# A three-helix minibinder against a Vallitalea YlbF family regulator

Target sequence: MDIEKKTMEIINLIKNTEEFKNAKDIRSRILKDANLTAMIKNFQSRQAELYRRNLPPQQMELEMKKIADNFERMSSNTIIKDYAQAVQQVQGIIYNSNMTILESIDEELNI

Starting binder sequence: DEFDEFKLKLYFSMFRYIARAYREARRRGASPEELEQLREQLINLRNNLKDFRSKLDPDSKLSKYAKFLLRMIRAALS

In silico complex, binder last:
């Protein structure tokens, strides 16, 4: 109710940050290039399929390393590298906001 | 370890995929079997993330990020 309304206001503030605008700009440049778009979609598909395999921890670690190696090769393209960094900056903003909320509540409720 | 940050990003990505799939399946009225499969994927993700976090420096930023994600997964399972 009031919390949901305020949450939407926070979302709008995040969407108006320079970090978010930069990420969207780079994303639009990627979407105009069919090869870059295919690379990103394939990378995302590999991540999505990993969770469906119900892998034990050791195998999960090995598959994540394969994905990391593939991402490193993709990141030789500067547009891909810039996009990954831009998304990370936006994720940082979201994380810091959420972490502040959680730590404040944990402190009050002694949990 | 440089690889640890990448792994954590993958855990966040997998959670987003499963959580979205779960919300869409619920909205669509998916079968109990499909919903249970998605729940099992969240449980497996939680177990893997707990193991991953256990190997991190408990005072590190990565450990704090992993703790946050674990809380999100537990909320989704509730």
């Amino acid at each position: 109710m009031d919390i949901e309304k305020k949450t939407m206001e926070i979302i709008n503030l995040i969407k108006n940050t320079e970090e978010f605008k930069n990420a969207k700009d780079i994303r639009s440049r990627i979407l105009k290039d069919a090869n870059l778009t295919a690379m990103i979609k394939n990378f995302q598909s590999r991540q999505a399929e990993l969770y469906r395999r119900n892998l034990p921890p050791q195998q999960m670690e090995l598959e994540m390393k394969k994905i990391a190696d593939n991402f490193e090769r993709m990141s030789s393209n500067t547009i891909i590298k810039d996009y990954a960094q831009a998304v990370q900056q936006v994720q940082g903003i979201i994380y810091n906001s959420n972490m502040t909320i959680l730590e404040s509540i944990d402190e009050e409720l002694n949990i | 370890d440089e690889f640890d940050e990448f792994k954590l990003k993958l855990y966040f990505s997998m959670f987003r995929y499963i959580a979205r799939a779960y919300r869409e399946a619920r909205r669509r009225g998916a079968s109990p079997e499909e919903l249970e499969q998605l729940r099992e994927q969240l449980i497996n993700l939680r177990n893997n993330l707990k193991d991953f976090r256990s190997k991190l420096d408990p005072d590190s930023k990565l450990s704090k990020y992993a703790k946050f994600l674990l809380r999100m997964i537990r909320a989704a399972l509730s």

The site on the YlbF family regulator was largely helical. Binder helix 1 lay along the target surface from Gln47 to Phe71, helix 2 met the target loop from Asn54 to Pro56, and helix 3 faced the target stretch from Tyr95 to Asp106. All structures and effects on binding described here were computed, not measured, and may be mistaken. Each variant was built on and compared with the template, the best design up to that point.

## Helix 1 and the adjoining loop contacts

The first variant combined F3W and Y11F. The binder's Phe3 had rested on target Met64, Lys65 and Ala68, and its Tyr11 on Met64. The pair was predicted to improve binding and became the template. Both new rings kept the same partners, so the benefit may have come from a broader ring at position 3, a less polar one at 11, or both.

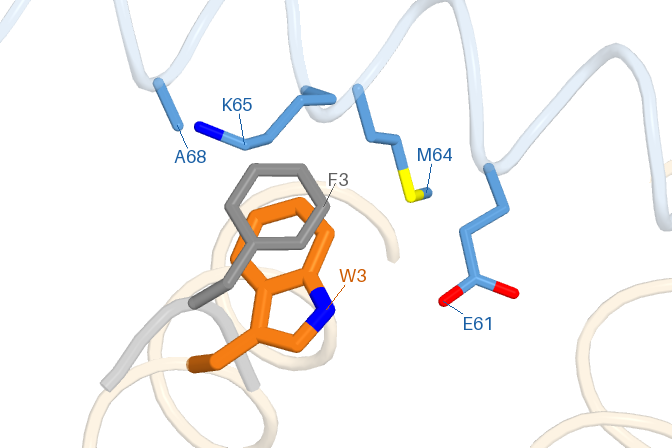
F3W beside target Glu61, Met64, Lys65 and Ala68, with the old side chain gray, the new one orange and target residues blue. Only one of the repeated predictions is pictured each time, with dashes for its possible hydrogen bonds; the discussion ignores those that don't recur across predictions.

N44Y and K61F altered the binder's Asn44, which touched target Asn54 and hydrogen-bonded to the Leu55 backbone, and its Lys61, which grazed target Tyr95. This variant was predicted to be severely damaging. The new phenylalanine reached target Met99, but the tyrosine lost the backbone bond, possibly an important anchor on the loop.

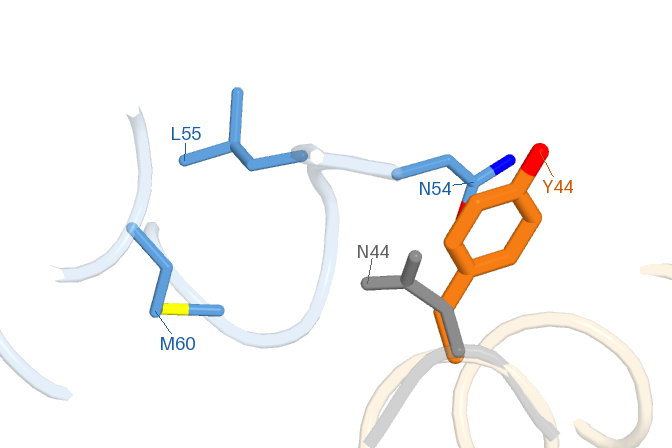
N44Y near target Asn54, Leu55 and Met60.

L10A and M14A shortened the binder's Leu10, which lay against target Gln47, Met64 and Ile67, and its Met14, which met target Leu50, Tyr51 and Met60. Binding was predicted to be greatly impaired, and no reliable docked arrangement emerged. Alanines probably left the hydrophobic center of the interface underfilled.

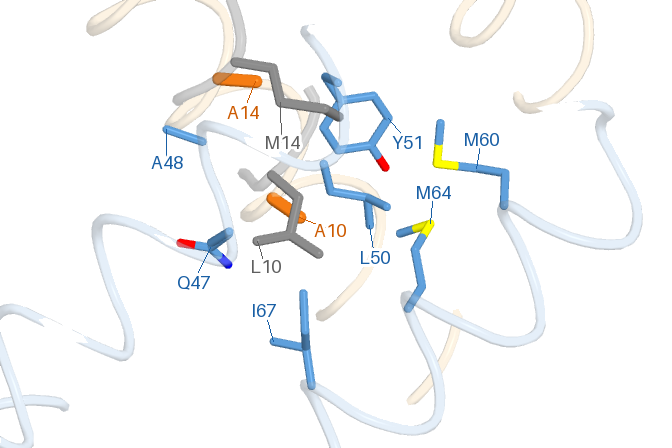
L10A and M14A facing target Gln47, Leu50, Tyr51, Met60, Met64 and Ile67.

Next came Y17I, I18L and D51S. The binder's Tyr17 had touched target Ala48 and Tyr51, its Ile18 the same tyrosine, and its Asp51 target Pro57. The mutations were predicted to be tolerated, and the template stayed unchanged. Contacts with target Tyr51 and Pro57 persisted, suggesting some latitude in side-chain shape.

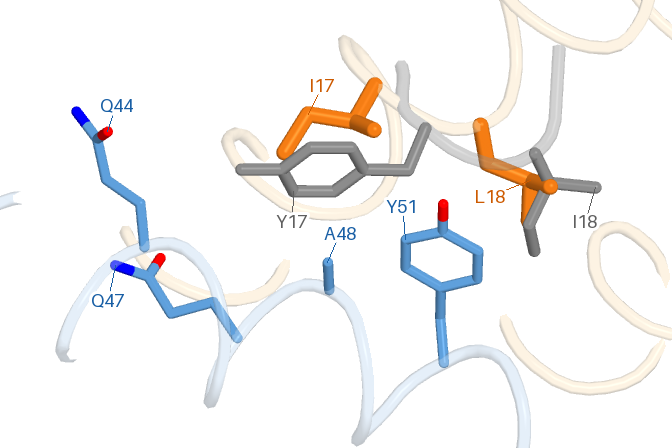
Y17I and I18L near target Gln47, Ala48 and Tyr51.

## Helix 3 and the contacts around target Tyr51

K7L was paired with F68M. The binder's Lys7 had formed a salt bridge with target Glu61 and lain against Met64, while its Phe68 touched target Leu102. The predicted effect was highly damaging, leaving the binder's placement uncertain. Leucine cannot form a salt bridge and methionine lacks a rigid ring, so either loss could have been responsible.

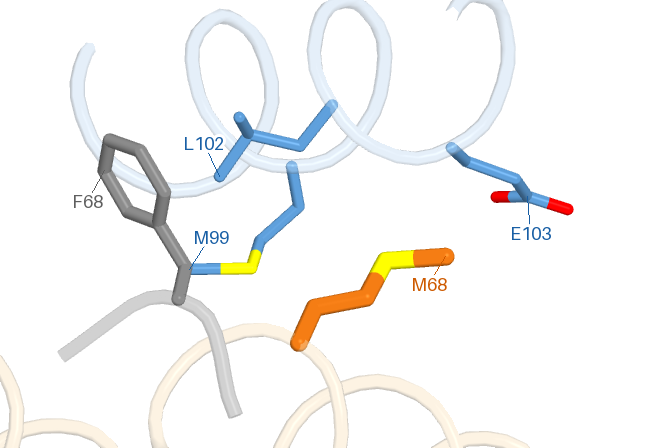
F68M near target Met99, Leu102 and Glu103.

N48M and F68L replaced that same phenylalanine and the binder's Asn48, which bonded to the target's Leu55 backbone and touched Pro57 and Met60. They were predicted to impair binding. The leucine reached target Asn98, Met99 and Leu102, but the methionine gave up the backbone bond, and helix 1 lost several contacts while gaining others. The added packing apparently did not compensate.

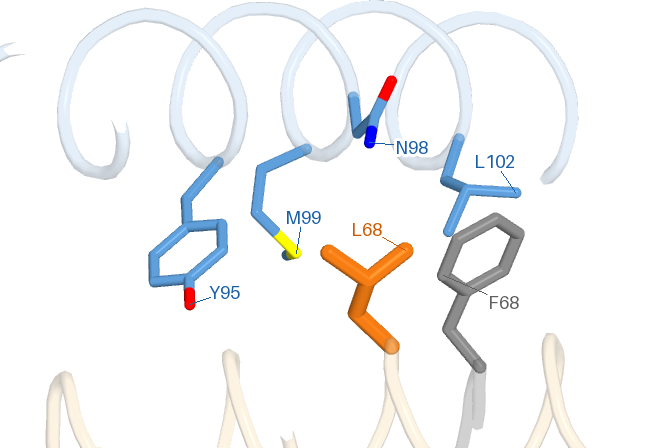
F68L among target Tyr95, Asn98, Met99 and Leu102.

K9N and Q41W changed the binder's Lys9, which barely reached target Gln88, and its Gln41, which lay on target Tyr51 and Arg52. Predicted to be advantageous, both were carried forward. The asparagine only brushed target Gln91, whereas the tryptophan kept the glutamine's partners. An indole suits aromatic and arginine neighbors, although its contribution was not isolated.

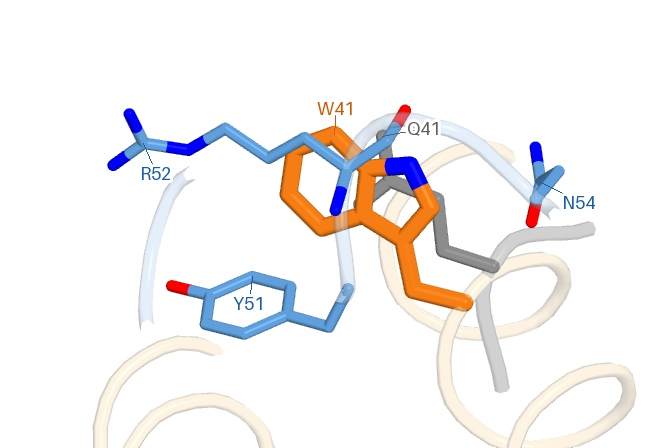
Q41W beside target Tyr51, Arg52 and Asn54.

F6L, W41L and N48Y followed. The binder's Phe6 had contacted target Ile67, Ala68 and Phe71, its Trp41 target Tyr51 and Arg52, and its Asn48 the target's Leu55 backbone, Pro57 and Met60. A large impairment of binding was predicted. The binder shifted, and its Leu6 retained only target Ala68, although its Tyr48 kept the backbone bond. Shrinking two aromatic residues while enlarging the loop contact probably spoiled the fit.

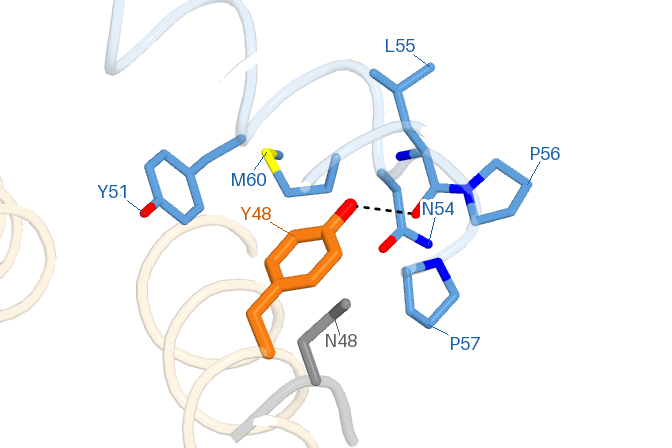
N48Y beside target Tyr51, Asn54, Leu55, Pro57 and Met60.

## The target surface from Tyr95 to Leu102

In the variant with L49A and F68Y, the binder's Leu49 had no persistent target partner, while its Phe68 had touched target Asn98 and Leu102. The combination was predicted to be very damaging. The tyrosine gained a hydrogen bond to target Asn98 and contact with Met99, but the binder's Ser13 lost its bond to target Gln47 and its Trp41 left target Tyr51. Removing the leucine may have loosened the binder's own core.

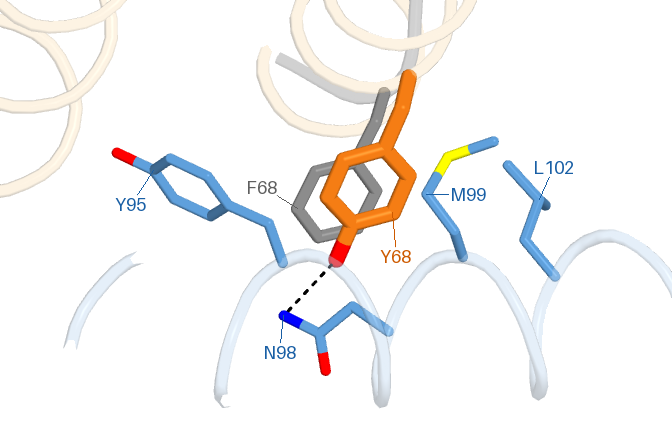
F68Y near target Tyr95, Asn98, Met99 and Leu102.

D51H and Y65K replaced the binder's Asp51, next to target Pro57, and its Tyr65, which covered target Tyr95 and Met99. The prediction was essentially neutral, and neither was kept. Histidine still met the proline and lysine still met target Tyr95, so the lost Met99 contact seemed to cost little.

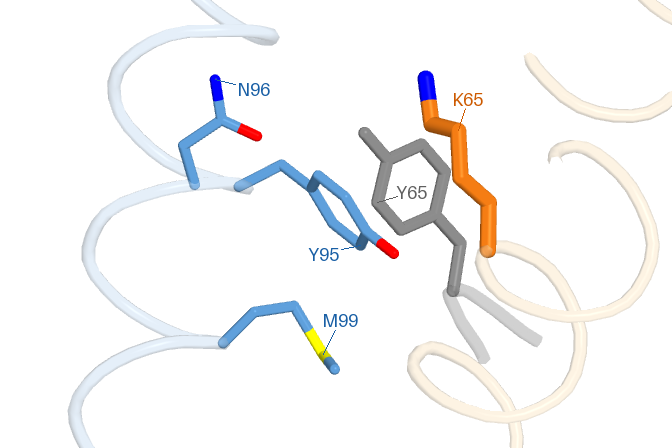
Y65K near target Tyr95, Asn96 and Met99.

A21E was then combined with F68Y. The binder's Ala21 had made no lasting contact, and its Phe68 lay on target Asn98 and Leu102. These were predicted to be tolerated, without displacing the template. The glutamate bonded to target Tyr51 and formed a salt bridge with Arg52, while the tyrosine bonded to target Asn98 and spread over Tyr95 and Met99. The contacts did not explain the lack of gain, but the result pointed to L49A as the earlier liability.

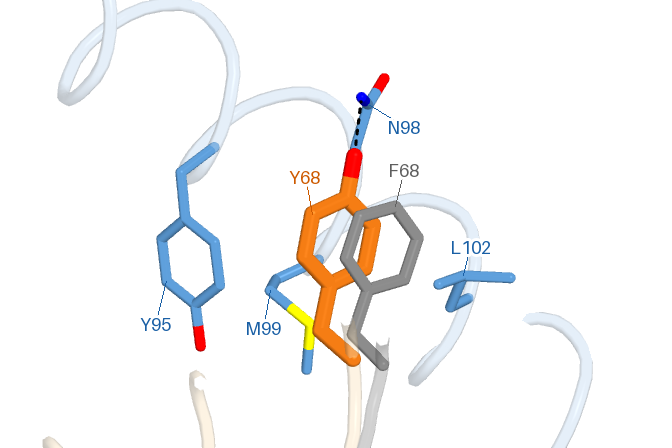
F68Y, from the variant with A21E, among target Tyr95, Asn98, Met99 and Leu102.

## The helix 1 face and its helix 3 neighbors

F11W and I18F enlarged the binder's Phe11, on target Met64, and its Ile18, on target Tyr51. Predicted binding was sharply impaired. Both new rings met target Tyr51, the binder moved, and its Phe6 and Leu10 lost target Ile67. The extra bulk probably pushed helix 1 out of its seat.

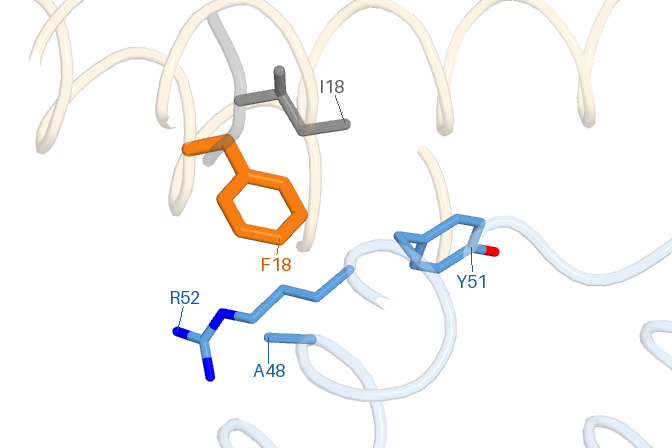
I18F near target Ala48, Tyr51 and Arg52.

A21E, Y65K and F68Y were next tried together, replacing the binder's non-contacting Ala21, its Tyr65 on target Tyr95 and Met99, and its Phe68 on target Asn98 and Leu102. This variant was predicted to improve binding and became the template. The bonds to target Tyr51, Arg52 and Asn98 reappeared, and the binder's Arg16 bonded to target Gln91. Only Y65K distinguished it from the neutral A21E and F68Y pair, so lysine seemed to help in this setting, perhaps by leaving the binder's Tyr68 more room.

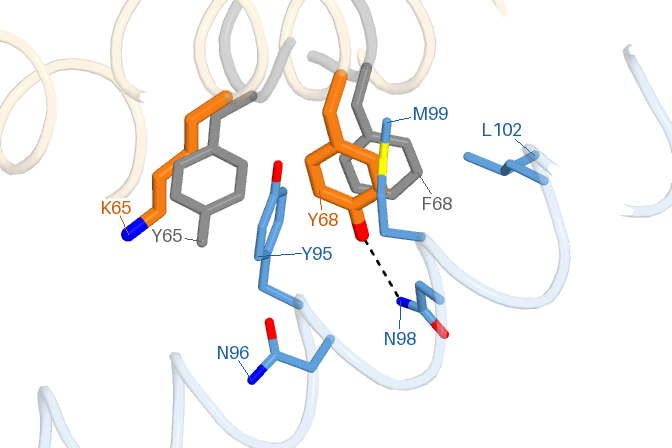
Y65K and F68Y facing target Tyr95, Asn98, Met99 and Leu102.

## Helix 2 and the target surface near Gln47

L35I and E40G affected the binder's Leu35, which had no regular target contact, and its Glu40, which skimmed target Asn54. They were predicted to leave binding about unchanged and were not retained. Neither replacement gained a partner, consistent with peripheral roles.

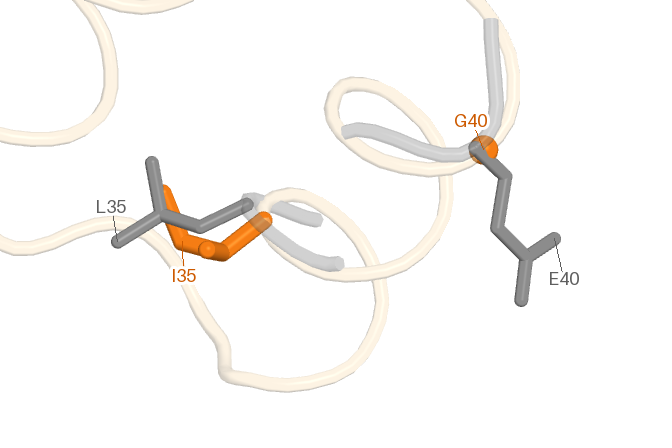
L35I and E40G, with no target residue close enough to be drawn.

L10S and E40N changed that same glutamate and the binder's Leu10, packed against target Gln47, Met64 and Ile67. The pair was predicted to be strongly damaging. Serine bonded to target Gln47 but lost the hydrophobic contacts, and asparagine made no stable contact. Since position 40 had accepted glycine, the small polar residue at 10 was the likelier cause.

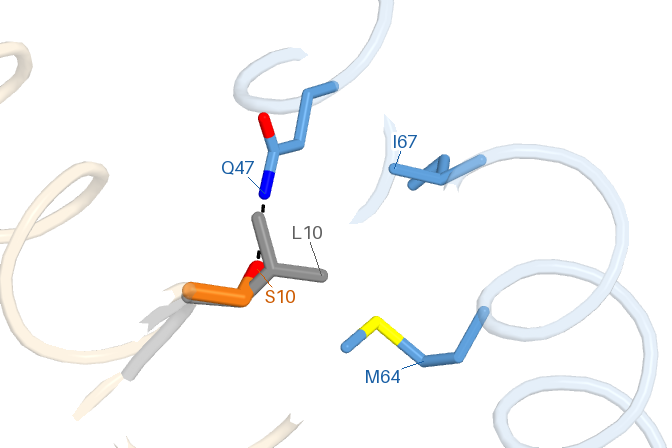
L10S facing target Gln47, Met64 and Ile67.

D51H returned with A75I, replacing the binder's Asp51 beside target Pro57 and its Ala75, which had no steady partner. The pair was predicted to be tolerated but was not adopted. Histidine kept the proline contact and isoleucine added none, again suggesting that binder position 51 was permissive.

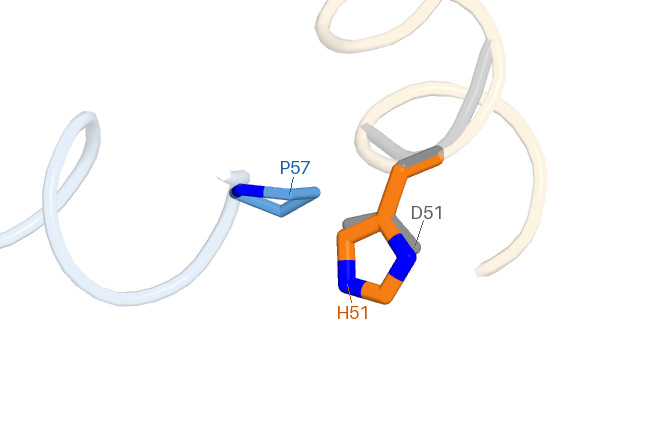
D51H beside target Pro57.

Y17E and E21A removed the binder's Tyr17, on target Gln44, Gln47 and Tyr51, and its Glu21, bonded to target Tyr51 and Arg52. Predicted binding hardly moved, so the template stood. The alanine lost those bonds, but the new glutamate bonded to target Gln47 and Tyr51, which may have compensated.

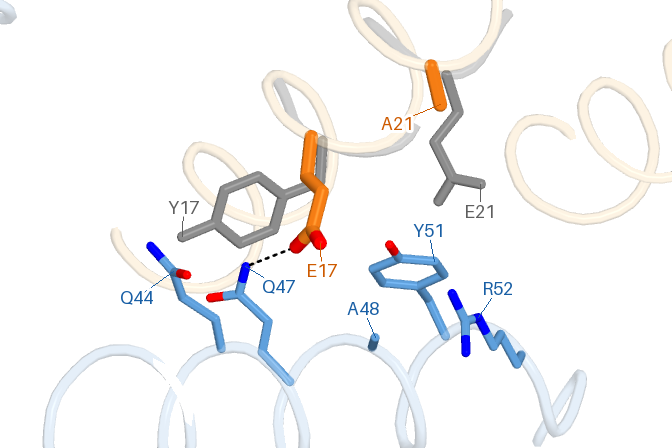
Y17E and E21A near target Gln44, Gln47, Tyr51 and Arg52.

E2K, Y17M and S31P changed the binder's Tyr17, again on target Gln44, Gln47 and Tyr51, along with its Glu2 and Ser31, neither a consistent contact. These too were predicted to be tolerated and were not carried forward. Methionine kept the tyrosine's partners and added target Ala48, suggesting that a ring was unnecessary there.

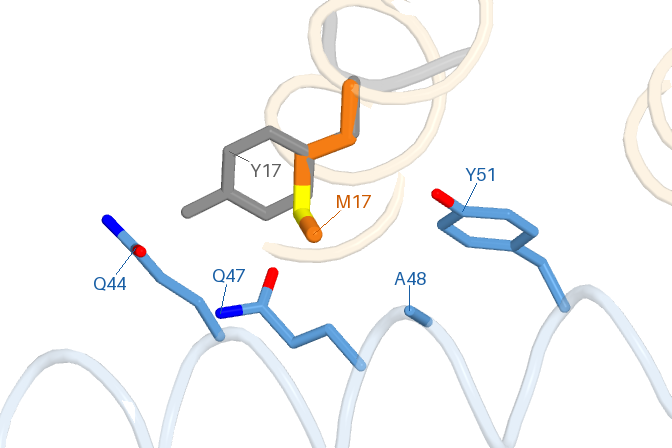
Y17M near target Gln44, Gln47, Ala48 and Tyr51.

## The resulting interface

The best design carried F3W, K9N, Y11F, A21E, Q41W, Y65K and F68Y. It was predicted to bind far better than the starting design, with a confidently modelled interface.

Final binder sequence: DEWDEFKLNLFFSMFRYIAREYREARRRGASPEELEQLREWLINLRNNLKDFRSKLDPDSKLSKKAKYLLRMIRAALS

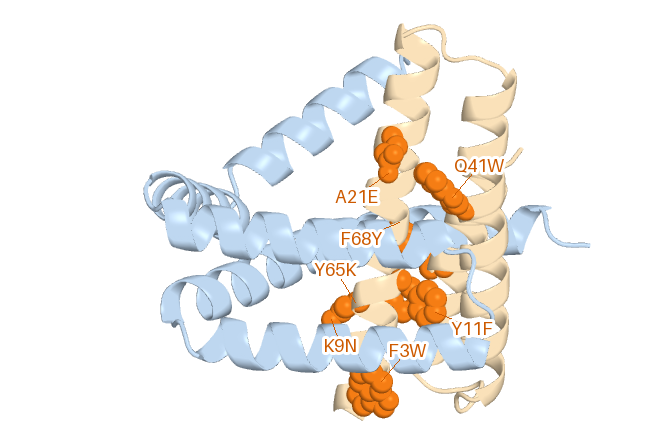
The final complex, with the target pale blue, the binder pale orange and side chains that differ from the start shown as orange spheres.

The predictions favored a hydrophobic helix 1 face against target Leu50, Tyr51, Met64, Ile67, Ala68 and Phe71, built from the binder's Trp3, Phe6, Leu10, Phe11, Met14 and Ile18. Around it, they favored lysine at binder position 7 for target Glu61, tryptophan at 41 for target Tyr51 and Arg52, and asparagines at 44 and 48 for the target's Leu55 backbone. On helix 3, the binder's Tyr68 suited target Asn98 and Leu102 when accompanied by its Lys65 and Glu21. Binder positions 17 and 51 accepted varied side chains.

Because mutations came in groups, these assignments remained inferences. The predictions disfavored variants that shrank binder positions 6, 10, 14 or 49, enlarged 11 and 18 together, replaced the loop-binding asparagines, or removed the charge at 7 along with the ring at 68.